# Designing a nanobody against a clan AA aspartic protease

The target is a clan AA aspartic protease from Candidatus Gottesmanbacteria.

Target sequence: MIYLSASHHPHAKVHVKFNNTWSTVDCLIDTGFSSGIALPVKYLSLINERAKWRQSFELADGSLVELDVYKLSIRYADKTKIVSAIFSQGKDALLGVEFLDGYSLFLDLKNYKVSLS

Starting nanobody, numbered sequentially along the chain: EVQLVESGGGLVQPGGSLRLSCAASGFTSSDYRMAWFRQAPGKEREGVSGIRISDGSTYYADSVKGRFTISSDNAKNTVYLQMNSLRPEDTAVYYCARSRYPSSYHGGYHPIAYWGKGTLVTVSS

A model of the two together, with the target as the first chain:
Amino acid sequence: MIYLSASHHPHAKVHVKFNNTWSTVDCLIDTGFSSGIALPVKYLSLINERAKWRQSFELADGSLVELDVYKLSIRYADKTKIVSAIFSQGKDALLGVEFLDGYSLFLDLKNYKVSLS
Amino acid sequence: EVQLVESGGGLVQPGGSLRLSCAASGFTSSDYRMAWFRQAPGKEREGVSGIRISDGSTYYADSVKGRFTISSDNAKNTVYLQMNSLRPEDTAVYYCARSRYPSSYHGGYHPIAYWGKGTLVTVSS
Repeated sequence: MIYLSASHHPHAKVHVKFNNTWSTVDCLIDTGFSSGIALPVKYLSLINERAKWRQSFELADGSLVELDVYKLSIRYADKTKIVSAIFSQGKDALLGVEFLDGYSLFLDLKNYKVSLS
Repeated sequence: EVQLVESGGGLVQPGGSLRLSCAASGFTSSDYRMAWFRQAPGKEREGVSGIRISDGSTYYADSVKGRFTISSDNAKNTVYLQMNSLRPEDTAVYYCARSRYPSSYHGGYHPIAYWGKGTLVTVSS
């Protein structure tokens, strides 16, 4: 499901596979985020997988950090995609360009419409 | 072709100073952030300092605040790291780095995509 929040930000509810269990995660669609998904750190306890690599990131406040990068399965509509995932201190899950690649994102703030097809 | 070239590394005594330079070329955007990272032998790479080119805003890791100063010369596409009051624990290979997207493009997490080859700084008596 894809929708505009009360503050007019685009959101998508996707299914993320944690270990062997699919969970619904409400994500902010973030075209400024290059990877697949960023998840609040509370979800980290739900996976038994080891990180695939470490990568350097610049945060919005300019700080420079090293983060573990995981590969996670995300299901949206009838499609499943394996993407790069990081776990963040933020409260919001972010859905990034690596996931969005291959979709058409339409955002009309004049008519309050959003679609991802 | 995107290139980041560091220079200015060397051997220095504790308490001394060095100035590192990073010349950037092949980038098409004028509003970006440049950063310095370092990696000591046997240790994880860590962020040291960063600067947003458009407004000069800076970031410093706690371990270097008050001792290191990052600056830029936009006419030369060059970023500098002035390192003062150097300590043996500052010994590392220092890397110039840049995120893939301009600094005005917000979204929370910007993977560092471009790296220089590094310049060695040794602080030893």

All structures and binding effects here are model predictions, and experiments might show otherwise.

## 1. P111T

In the starting design, our template, CDR3 residue P111 rests against the target's S34 and F57. Does P111T impair binding?

Yes, binding is predicted to suffer. The candidate has no reliable bound structure. Proline's ring may hold the backbone in a shape that threonine cannot maintain.

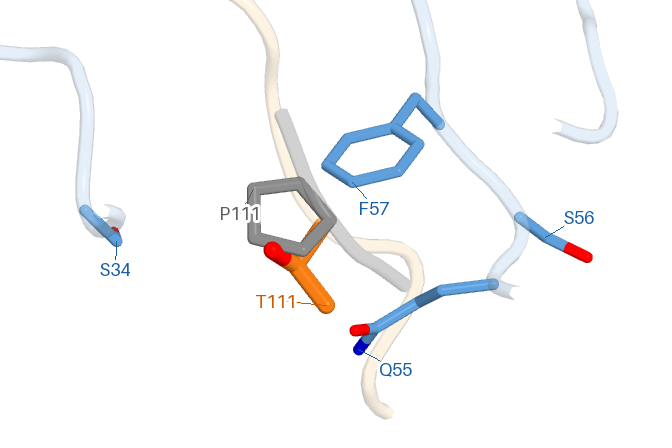
P111T near target S34, Q55, S56 and F57, with the old side chain gray, the new one orange and target residues blue. These views use one predicted model apiece and draw its polar contacts as dashes; a bond that most other predictions lack is treated as absent in the text.

## 2. G50Y

G50, in CDR2, only grazes the target's L64. What is the predicted effect of G50Y on complex formation?

Complex formation is predicted to be strongly disfavoured, and no dependable pose emerges. There is probably too little room for an aromatic ring beside L64.

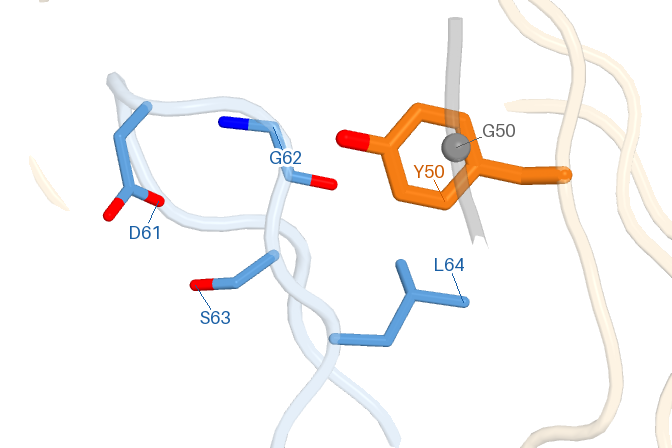
G50Y near target D61, G62, S63 and L64.

## 3. P111L

If the template acquires P111L, putting leucine where proline meets the target's S34 and F57, which way would binding move?

Downward, the prediction says. Leucine keeps both contacts and also reaches target Q55, which suggests that extra reach cannot make up for proline's rigidity.

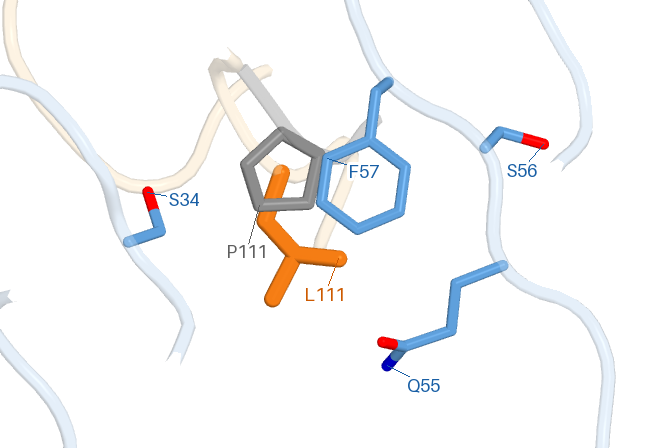
P111L near target S34, Q55, S56 and F57.

## 4. H106T+I112Q

In CDR3, H106 has no lasting target contact, while I112 lies against the target's S56 and F57 and forms a backbone hydrogen bond with S56. How would you describe the impact of H106T+I112Q?

Strongly negative, by prediction. The complex cannot be modelled with confidence. A polar glutamine may cover F57 poorly, though the two replacements cannot be judged separately.

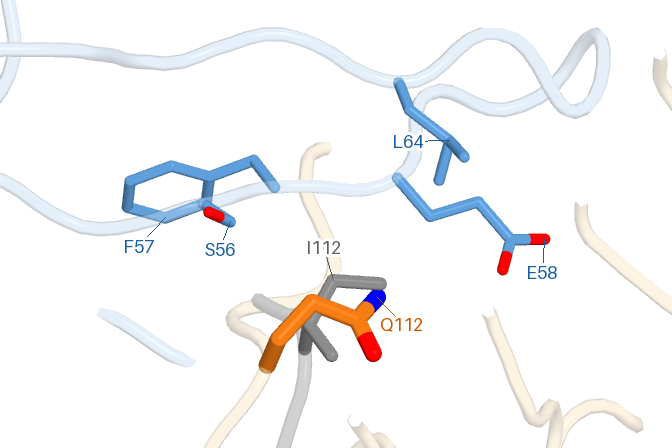
I112Q near target S56, F57, E58 and L64.

## 5. Y109V

CDR3's Y109 nestles among the target's F33, F57, L59, L67, I86 and S88. Is the Y109V candidate's binding stronger or weaker?

Neither; it is predicted to be about equal. Valine loses L67 and S88 but keeps the others, so a smaller nonpolar group seems enough for this largely hydrophobic patch. The template keeps tyrosine.

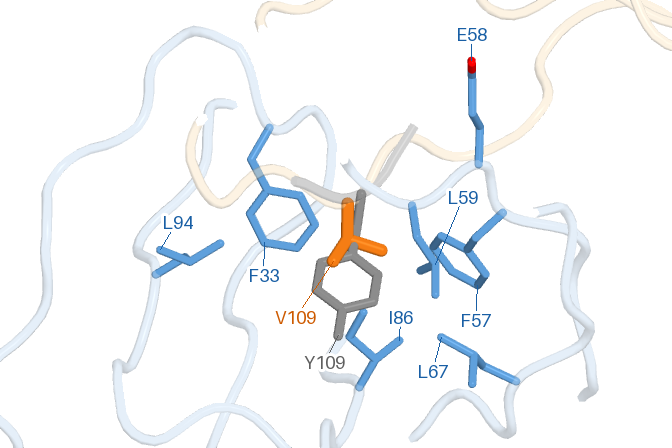
Y109V near target F33, F57, E58, L59, L67, I86 and L94.

## 6. R33W

R33, in CDR1, lies against the target's E58 and forms a salt bridge with it. Does R33W impair binding?

Yes, predicted binding is severely impaired, and the candidate has no trustworthy pose. Tryptophan removes the positive charge and adds a broad, rigid ring; either could be responsible.

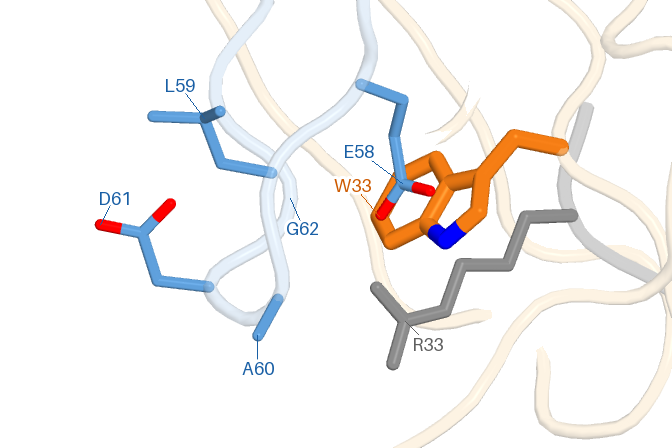
R33W near target E58, L59, A60, D61 and G62.

## 7. R33Y+Y59H

The binder's R33 pairs with target E58, and CDR2's Y59 covers target G62, S63 and L64. What would R33Y+Y59H do to complex formation?

It is predicted to be heavily disfavoured, with no reliable pose. An aromatic ring at 33 may again fit badly, but histidine could also cover L64 less well.

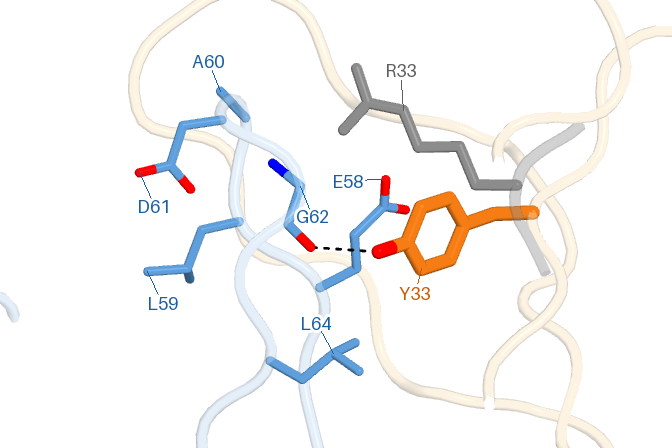
R33Y near target E58, L59, A60, D61, G62 and L64.

## 8. Y101W

CDR3's Y101 just brushes the target's S34. If the template acquires Y101W, where would binding go?

Probably nowhere; the prediction stays flat. Tryptophan also only brushes S34, and binder Y105 loses contact with target G32. The larger ring apparently finds nothing more to hold, and is not kept.

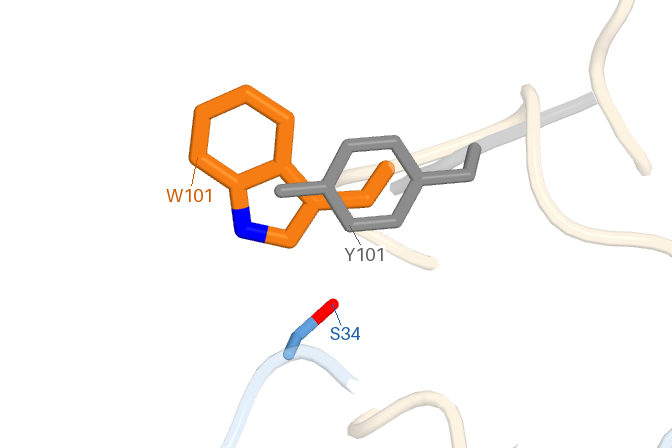
Y101W near target S34.

## 9. R33G+Y101L

The binder's R33 forms its salt bridge with target E58, while Y101 skims target S34. What impact would R33G+Y101L have?

Negligible, by prediction, so the template stands. Glycine has no stable contact, and leucine lightly touches target G32 and S34. Unless leucine compensates, the salt bridge is dispensable, which points to bulk as tryptophan's problem at 33.

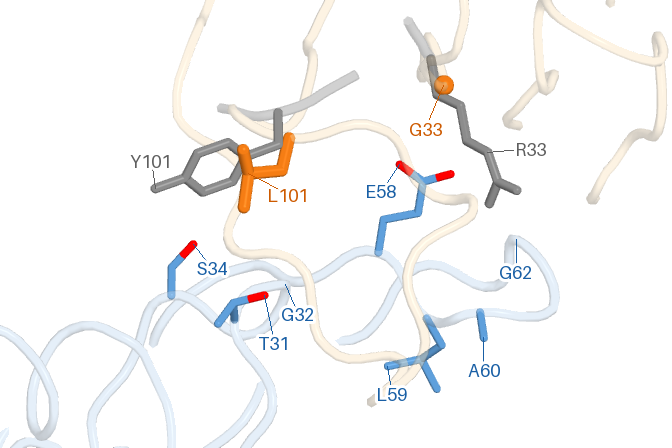
R33G+Y101L near target T31, G32, S34, E58, L59, A60 and G62.

## 10. H110V+I112F

CDR3's H110 and I112 form backbone hydrogen bonds with the target's E58 and S56 respectively, and I112 also rests on S56 and F57. Does H110V+I112F make binding stronger or weaker?

Stronger, as predicted, and this candidate becomes the template. Both hydrogen bonds persist, and phenylalanine extends to target E58 and L64. Binder R52 gains a salt bridge with E58, binder E44 loses its like-charge contact with target E66, and binder Y105 leaves target G32.

Valine suits an extended backbone and phenylalanine covers more of the target strand, so either replacement could contribute.

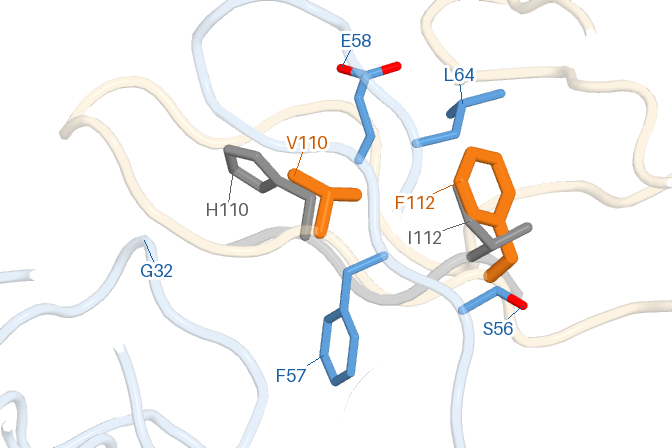
H110V+I112F near target G32, S56, F57, E58 and L64.

## 11. G107V+F112T

In CDR3, G107 grazes the target's A60, while F112 spans target S56, F57, E58 and L64 and bonds to the S56 backbone. Does G107V+F112T impair binding?

Yes, a large loss is predicted, with no dependable pose. Threonine probably covers too little of the strand, and valine may strain the loop, but their effects are not separated.

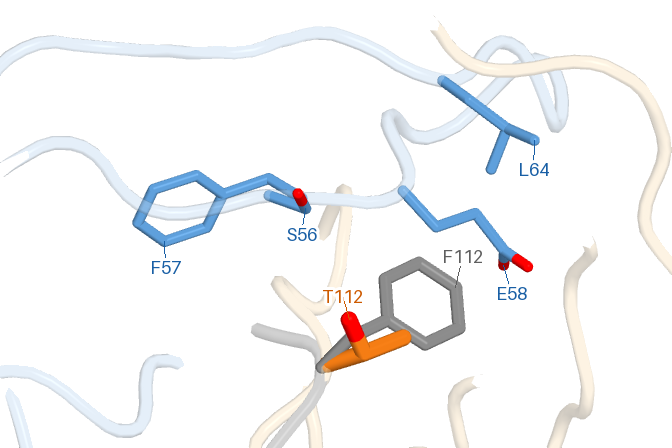
F112T near target S56, F57, E58 and L64, with the candidate laid onto the template's pose.

## 12. G108P

In this template, CDR3's G108 only skims the target's E58, L59 and A60. What outcome would you predict for complex formation with G108P?

Complex formation is predicted to be favoured, and G108P joins the template. Proline settles against target F33 and L94, and binder Y105 gains a hydrogen bond to the target's G32 backbone. The ring likely fills a hydrophobic spot while stiffening the loop.

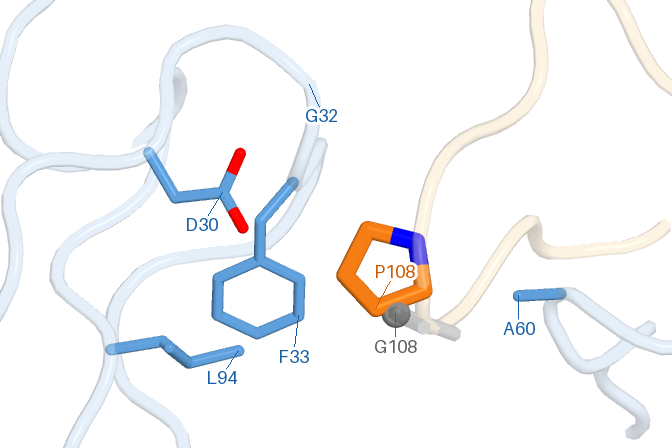
G108P near target D30, G32, F33, A60 and L94.

## 13. R33N+R52G

CDR1's R33 and CDR2's R52 both form salt bridges with target E58, and R52 also hydrogen-bonds to the backbone of target L59 and A60. Which way would binding move with R33N+R52G?

Downward, in the model. Asparagine still touches E58, glycine has no lasting contact, and binder Y109 gains a backbone hydrogen bond with E58. Losing both positive charges beside this glutamate may be the cost, though neither replacement is isolated.

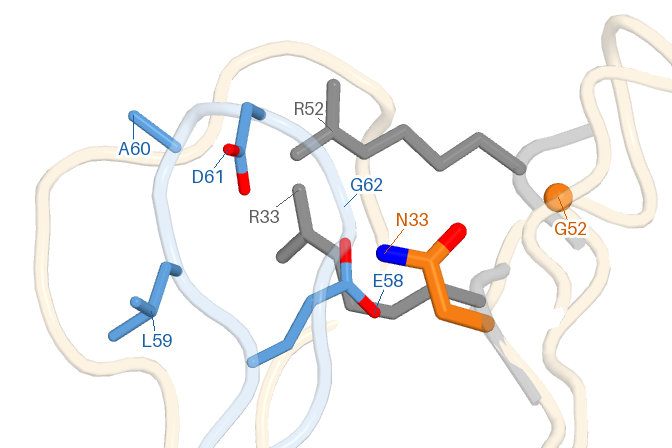
R33N+R52G near target E58, L59, A60, D61 and G62.

## 14. P111E

The binder's P111 now sits against target Q55 and F57. How would you describe the impact of P111E?

Negative, according to the prediction. Glutamate keeps both contacts, and binder Y101 gains a hydrogen bond to target S34. Since uncharged replacements also fared worse, losing the ring seems a likelier cause than charge alone.

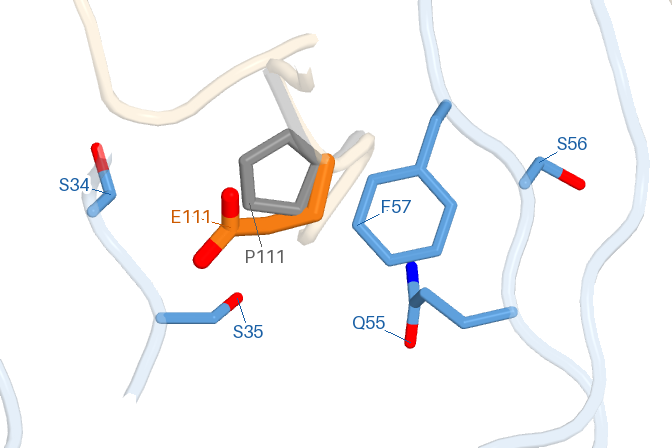
P111E near target S34, S35, Q55, S56 and F57.

## 15. V110I+P111I

The binder's V110 bonds to the target's E58 backbone, and P111 meets target Q55 and F57. Is binding with V110I+P111I stronger or weaker?

Weaker, by prediction. The isoleucines keep those contacts and binder Y101 gains a hydrogen bond to target S34, but binder F112 loses its backbone hydrogen bonds to target Q55 and S56. This fits proline aligning its neighbour, although V110I may contribute.

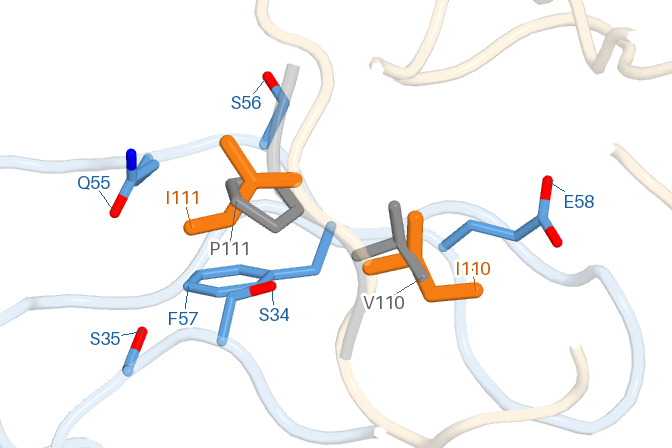
V110I+P111I near target S34, S35, Q55, S56, F57 and E58.

## 16. S29L

S29, in CDR1, makes no consistent contact with the target. Does S29L impair binding?

No, it is predicted to improve binding, and it enters the template. Leucine has no consistent target contact either, and binder R52 loses its hydrogen bonds to target L59 and A60. The contacts do not explain the gain.

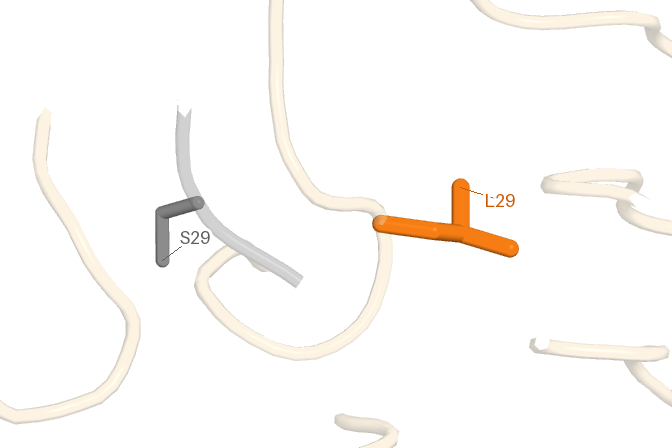
S29L, with the serine-bearing binder laid onto the candidate's pose and no target residue close enough to draw.

## 17. P108G+P111W

The binder's P108 rests on target F33 and L94, and P111 on target Q55 and F57. What would P108G+P111W do to complex formation?

It is predicted to be strongly disfavoured. Tryptophan keeps Q55 and F57, but glycine only grazes target D30, E58, L59 and A60. Binder F112 loses its hydrogen bond to Q55, and binder R45 no longer lies against target E66. Removing both prolines probably loosens CDR3 as well as uncovering a hydrophobic spot.

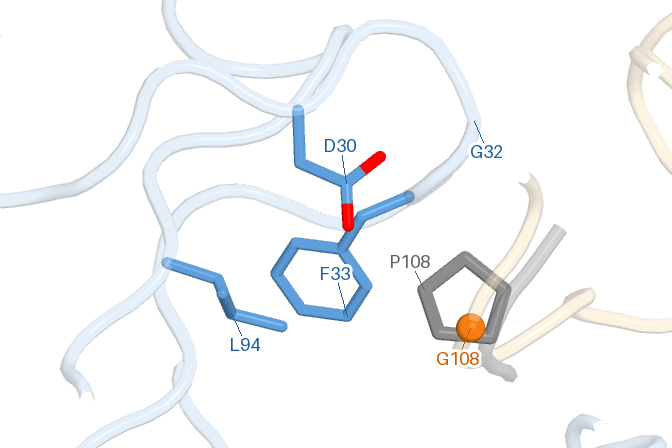
P108G near target D30, G32, F33 and L94.

## What does this target want from a binder?

The best design carries S29L+G108P+H110V+I112F. It has a confidently modelled interface and is predicted to bind far better than the starting nanobody.

Final sequence: EVQLVESGGGLVQPGGSLRLSCAASGFTLSDYRMAWFRQAPGKEREGVSGIRISDGSTYYADSVKGRFTISSDNAKNTVYLQMNSLRPEDTAVYYCARSRYPSSYHGPYVPFAYWGKGTLVTVSS

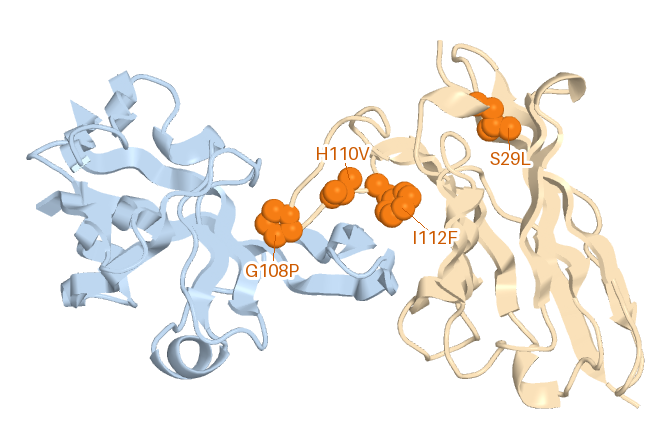
The whole final complex, with the target pale blue, the binder pale orange and side chains that differ from the start as orange spheres.

The predictions favor a firm CDR3 lying along the target's Q55 to E58 strand, held by backbone hydrogen bonds from binder positions 110 and 112. Valine and phenylalanine do well there as a pair. Proline is preferred at 108, against target F33 and L94, and at 111, against target Q55 and F57. Position 109 fills the neighbouring hydrophobic patch about equally well with tyrosine or valine. Leucine at 29 is favored for reasons the interface does not reveal.

Around this core, binder A35, F37 and Y59 cover target L64, W115 meets target S56, and E44 and R45 pair with target R54 and E66. Of these, only Y59 was varied, and never alone.

The predictions also favor keeping at least one arginine, at binder position 33 or 52, near target E58. They argue against aromatic bulk at 33 or 50 and against replacing P111. Polar side chains at 112 also look unfavorable, though they appeared only alongside other replacements.